The target is a DUF4234 domain-containing protein from Vibrio, and the sequence used may represent a single domain of it.

Target sequence: MDKLSSDVSFYVVSPKKFTVMYIGTLGFYGFYWMYKNWSIYRAASGEKIWPIARAIFFIFFLHSLCSKVTQSESLSSQGDLPKSLEWDATKYVLLSILGQISDRLSENEIALPYSFFVSLVLFPFMCQILYKIQLVINESQNDMFGDTNKKLSWLNYVWLSLGGALWLMVIFGGYLTIVGEI

Starting binder, a 69-residue minibinder: SPARARRAEREPYLGPAPLAGWTRRIARYVKVTVKHLTGASEDEADEIEDITEIILTILGLAMILYQPD

The site was largely helical and hydrophobic. The binder's second helix ran from target Phe28 and Phe31 toward Phe116, Met169 and Phe172, passing the acidic Asp103 and Glu107. Its third helix and tail lay against target Tyr32, Tyr35 and Trp159. All structures and outcomes here are computational predictions, untested by experiment.

## Step 1: Position 64

Asparagine in place of Ile64 made a poorer predicted binder and was dropped. Both side chains, on the third helix, rested against target Phe31, Tyr35 and Ile52. The likely cost was putting a polar amide in a greasy patch, with no hydrogen bond to repay its removal from water.

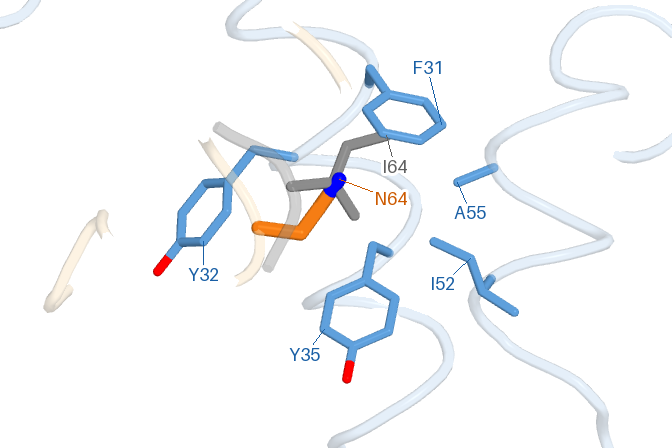
Asparagine in place of Ile64 near target Phe31, Tyr35 and Ile52, with the old side chain gray, the new one orange and target residues blue. The close-ups each come from a single predicted structure, whose polar contacts are dashed; the description keeps to bonds found in a majority of the models.

## Step 2: Position 28

Histidine in place of Arg28 was predicted to be harmless but offered no gain, so arginine stayed. On the second helix, arginine had leaned on target Glu107, whereas histidine found no consistent partner. That contact apparently contributed little in the starting design.

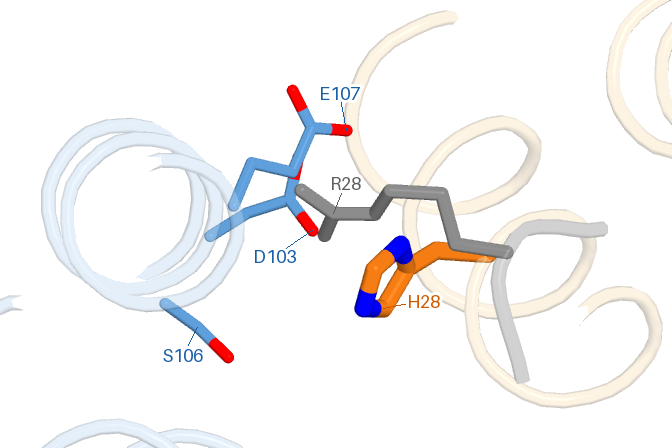
Histidine in place of Arg28, with target Asp103, Ser106 and Glu107.

## Step 3: Position 19

Tyrosine in place of Leu19 performed on a par with the running best in silico and was not kept. Leucine, early in the second helix, touched target Phe28 and Phe31; tyrosine retained Phe31 and exchanged Phe28 for Gly30. An aromatic ring seemed an adequate substitute on this nonpolar surface.

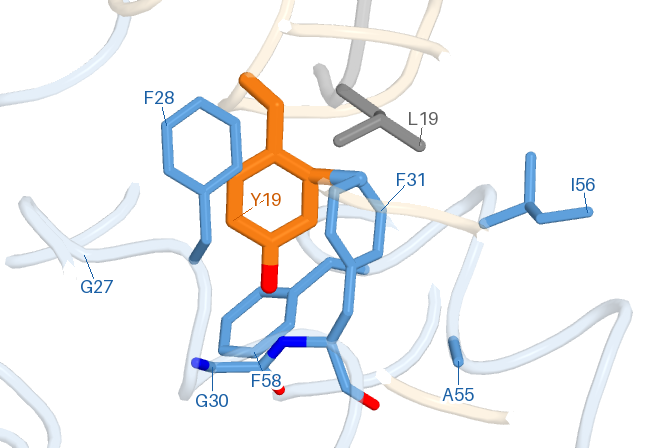
Tyrosine in place of Leu19, with target Phe28, Gly30 and Phe31.

## Step 4: Position 22

Glutamine in place of Trp22 was favored by the calculation and entered the running best. Tryptophan had lain against target Leu26, Gly27 and Phe123. From the same spot on the second helix, glutamine hydrogen-bonded to the backbone of target Leu26 and settled against Phe28 and Phe31. The slimmer side chain probably fitted better, and its amide had a partner to offset the cost of burial.

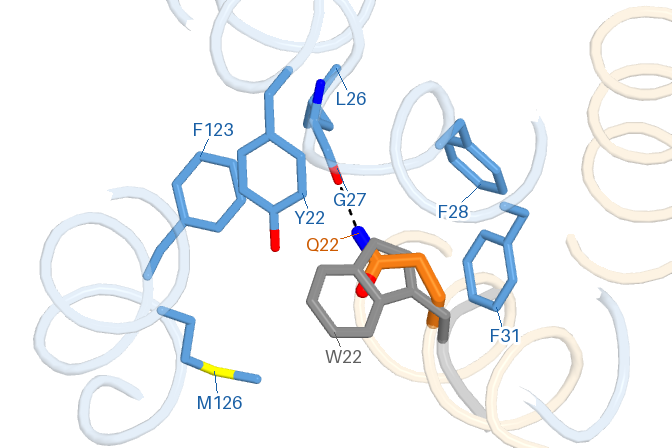
Glutamine in place of Trp22, with target Leu26, Phe28, Phe31 and Phe123.

## Step 5: Position 26

With alanine in place of Ile26, the design was inferior by the score, and isoleucine was retained. From the middle of the second helix, isoleucine had reached target Leu26 and Phe28, while alanine only grazed Val170. Trimming it to a methyl group probably left hydrophobic space unfilled.

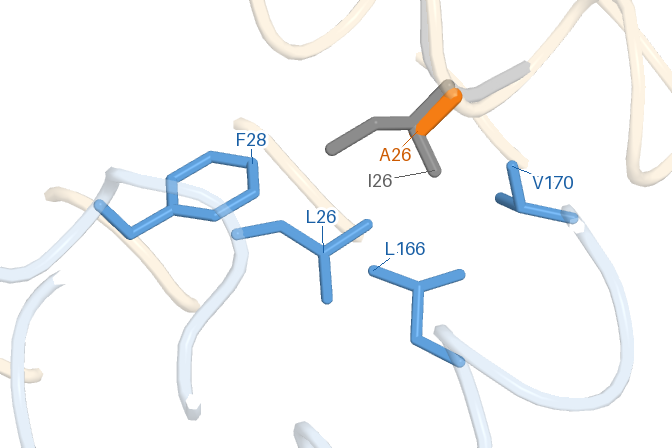
Alanine in place of Ile26, with target Leu26, Phe28 and Val170.

## Step 6: Positions 16 and 69

Leucine in place of Pro16 and methionine in place of Asp69 were together predicted to be neutral, and neither was carried forward. In the loop before the second helix, proline had rested on target Phe60; leucine merely brushed Phe57 and Phe60. At the binder's terminus, methionine kept the backbone hydrogen bond to target Tyr32 and lost those to Tyr11, Lys17 and Asn149, though it lay against Asn149. Both loop positions appeared tolerant, unless opposing effects cancelled.

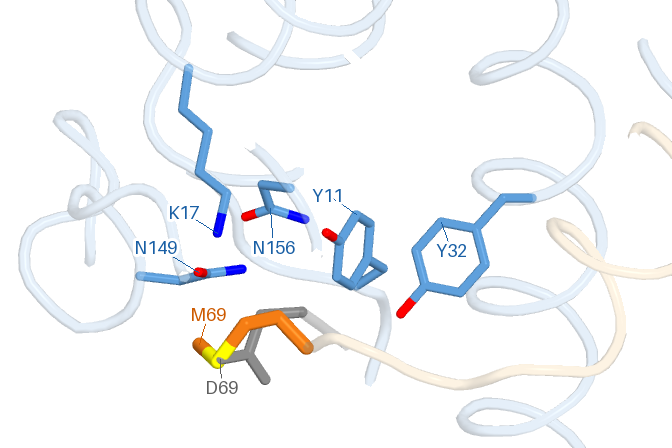
Methionine in place of Asp69, with target Tyr11, Lys17, Tyr32 and Asn149.

## Step 7: Position 69

The calculation was indifferent to asparagine in place of Asp69, and the running best stood. The terminal residue kept its backbone hydrogen bonds to target Tyr11, Lys17, Tyr32 and Asn149. Their reliance on the main chain plausibly explains why the side chain's charge was dispensable.

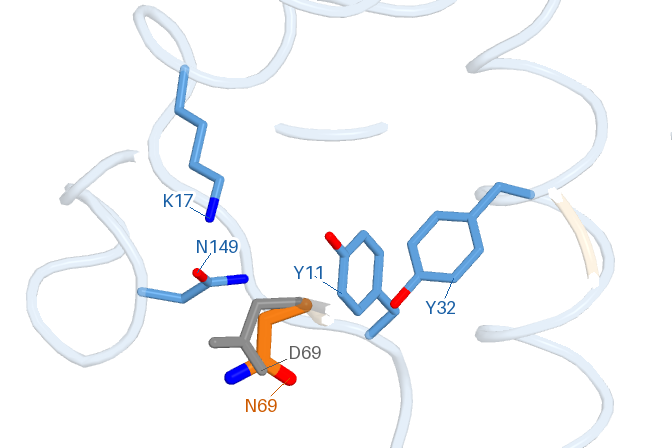
Asparagine in place of Asp69, with target Tyr11, Lys17, Tyr32 and Asn149.

## Step 8: Position 23

Alanine in place of Thr23 gave a far better predicted binder, which became the running best. Both residues, on the second helix, touched target Phe28, and some contacts elsewhere disappeared, so contacts alone did not explain the gain. Alanine favors helices more than threonine does, and its small side chain may have sat more comfortably against the ring.

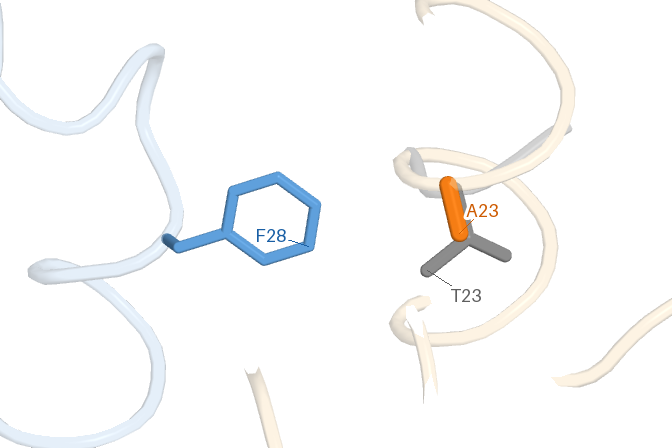
Alanine in place of Thr23, with target Phe28.

## Step 9: Position 29

Glutamine in place of Tyr29 was strongly disfavored by the calculation and was discarded. Tyrosine had extended from the second helix across target Phe116, Leu120 and Val170, hydrogen-bonding to the Phe116 backbone. Glutamine lost that bond and the Leu120 contact, and neighboring binder Arg28 lost its salt bridge to target Asp103. A broad ring with a polar tip seemed to suit this spot much better than a flexible amide.

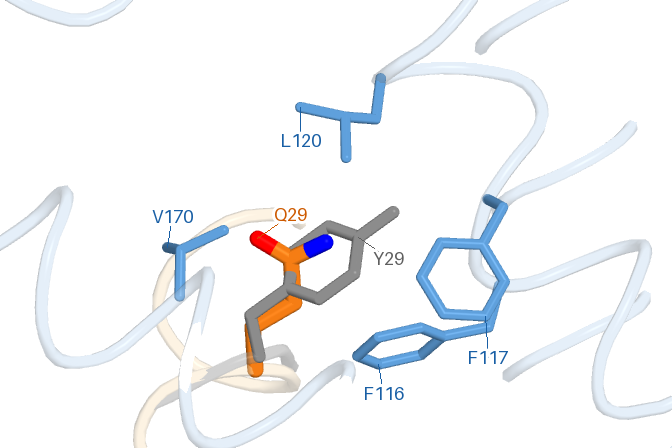
Glutamine in place of Tyr29, with target Phe116, Leu120 and Val170.

## Step 10: Positions 33 and 66

A design with valine in place of Thr33 and leucine in place of Tyr66 outperformed the running best in silico, and both mutations were kept. Late in the second helix, valine gave up threonine's hydrogen bonds to the backbone of target Met169 and Gly173 but stayed against Met169 and Phe172, nonpolar neighbors that should suit it. On the third helix, leucine only skimmed target Leu155, as tyrosine had. Binder Ile26 also regained target Phe28, and binder Tyr29 met target Gly173 and Gly174. The gain could not be assigned to either mutation alone.

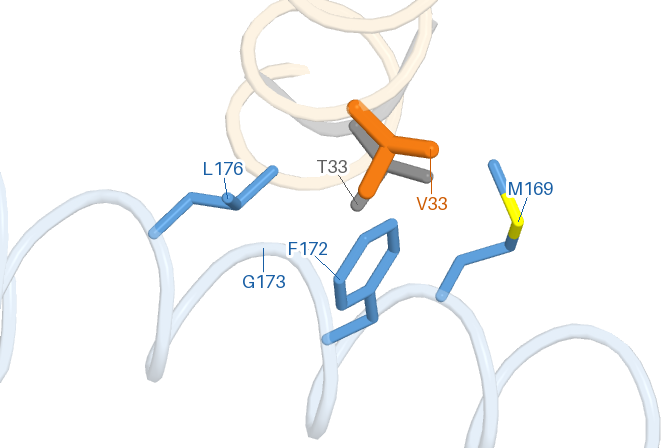
Valine in place of Thr33, with target Met169, Phe172 and Gly173.

## Step 11: Positions 29 and 56

Isoleucine in place of Tyr29, combined with tyrosine in place of Leu56, was predicted to be very harmful, and the pair was rejected. Beforehand, binder Tyr29 had covered target Phe116, Val170, Gly173 and Gly174, and Leu56 on the third helix had met target Leu166. The variant could not be placed reliably on the target, leaving no new contacts to interpret. Step 9 makes loss of the ring at 29 a suspect, but added bulk at 56 could also have been responsible.

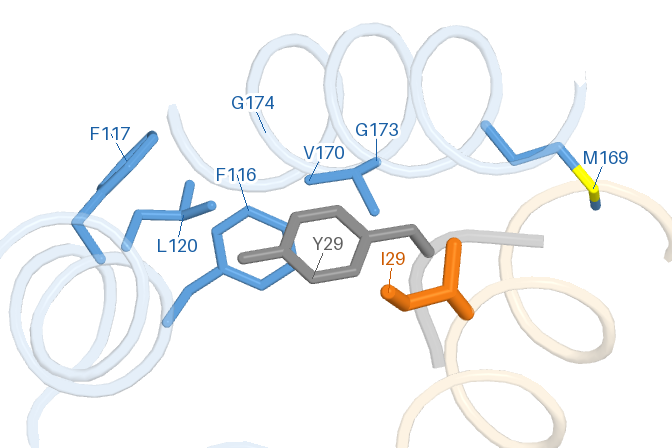
Isoleucine in place of Tyr29, with target Phe116, Val170, Gly173 and Gly174.

## Step 12: Position 69

Asparagine in place of Asp69, now tried on the updated running best, was about equal by the score and was not adopted. The backbone hydrogen bonds to target Tyr11, Lys17, Tyr32 and Asn149 persisted, and added contact with Asn149 brought no evident benefit.

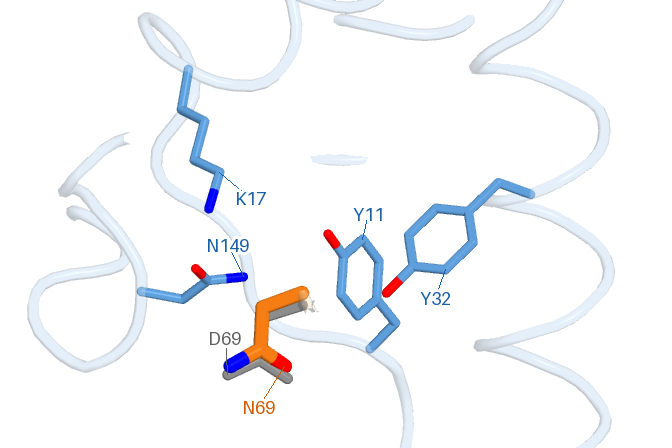
Asparagine in place of Asp69, shown among target Tyr11, Lys17, Tyr32 and Asn149.

## Step 13: Position 23

Valine in place of Ala23 underperformed by a wide margin in silico, so alanine remained. Valine still touched target Phe28, but binder Gln22 lost target Phe31, and binder Arg28 lost its hydrogen bond to the target's Phe116 backbone. Valine and threonine both branch at the beta carbon, and both fared far worse than alanine. This points to crowding or weaker helix formation, more than polarity, as the likely problem.

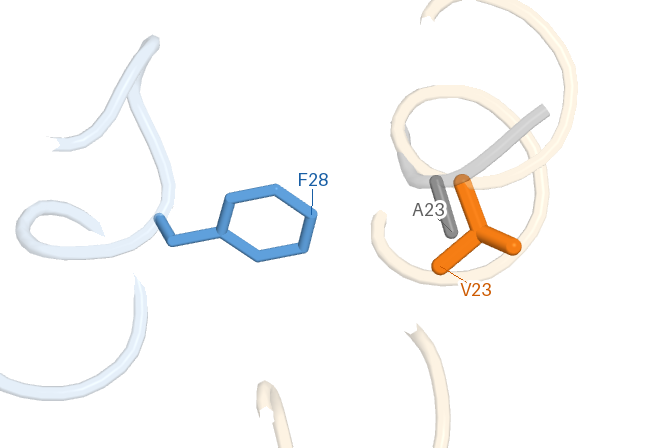
Valine in place of Ala23, with target Phe28.

## Step 14: Position 19

The calculation disfavored aspartate in place of Leu19, and leucine stayed. Aspartate held on to target Phe31 but not Phe28, while binder Gln22 and Ala23 lost contact with target Phe31 and Phe28, respectively. Since tyrosine had been tolerated, the position probably needs a sizeable nonpolar surface, which a short, charged side chain lacks.

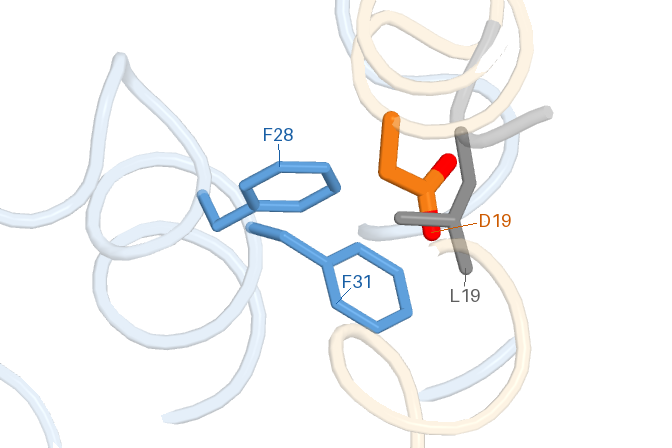
Aspartate in place of Leu19, with target Phe28 and Phe31.

## Step 15: Positions 33 and 68

Threonine in place of Val33 and aspartate in place of Pro68 yielded a comparable predicted binder, leaving the running best unchanged. Threonine restored the hydrogen bonds to the backbone of target Met169 and Gly173. In the tail, proline's contact with target Leu155 gave way to aspartate's glancing ones with Tyr32 and Lys36, and binder Asp69 gained a salt bridge to target Lys17. The result hints that valine was not the sole source of the gain in step 10, although the tail mutation could have masked a loss.

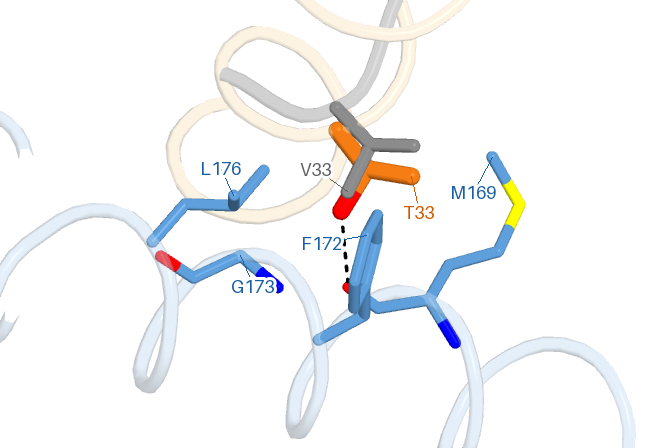
Threonine in place of Val33, with target Met169, Phe172 and Gly173.

The best design overall came from step 10 and was a far better predicted binder than the start, with a confidently modelled interface. It carried glutamine in place of Trp22, alanine in place of Thr23, valine in place of Thr33 and leucine in place of Tyr66.

Final sequence: SPARARRAEREPYLGPAPLAGQARRIARYVKVVVKHLTGASEDEADEIEDITEIILTILGLAMILLQPD

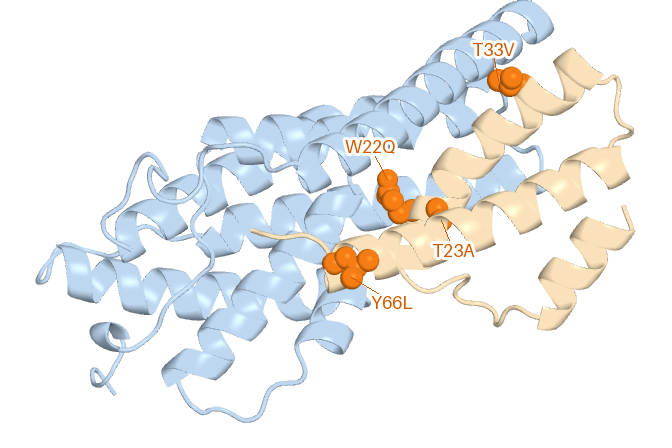
The whole final complex, with the target pale blue, the binder pale orange and side chains that differ from the start as orange spheres.

Against this target, the predictions favored a second helix fitted closely around target Leu26, Phe28 and Phe31. On the binder, that meant leucine or tyrosine at 19, a glutamine able to hydrogen-bond to the target backbone at 22, a small alanine at 23 and a larger hydrophobic residue such as isoleucine at 26. They also favored tyrosine at 29, against target Phe116 and Val170, and isoleucine at 64, against target Phe31, Tyr35 and Ile52. Binder Arg25, paired with target Asp103, and binder Met63, set among target aromatic rings, belonged to the interface but were never varied.

Binder position 69 appeared forgiving, as did 28 in the starting design, while valine at 33 and leucine at 66 were supported only as a pair. The predictions argued against beta-branching at 23, truncation at 26, giving up the tyrosine at 29, and short polar or charged side chains where positions 19 and 64 meet the target's aromatic surface.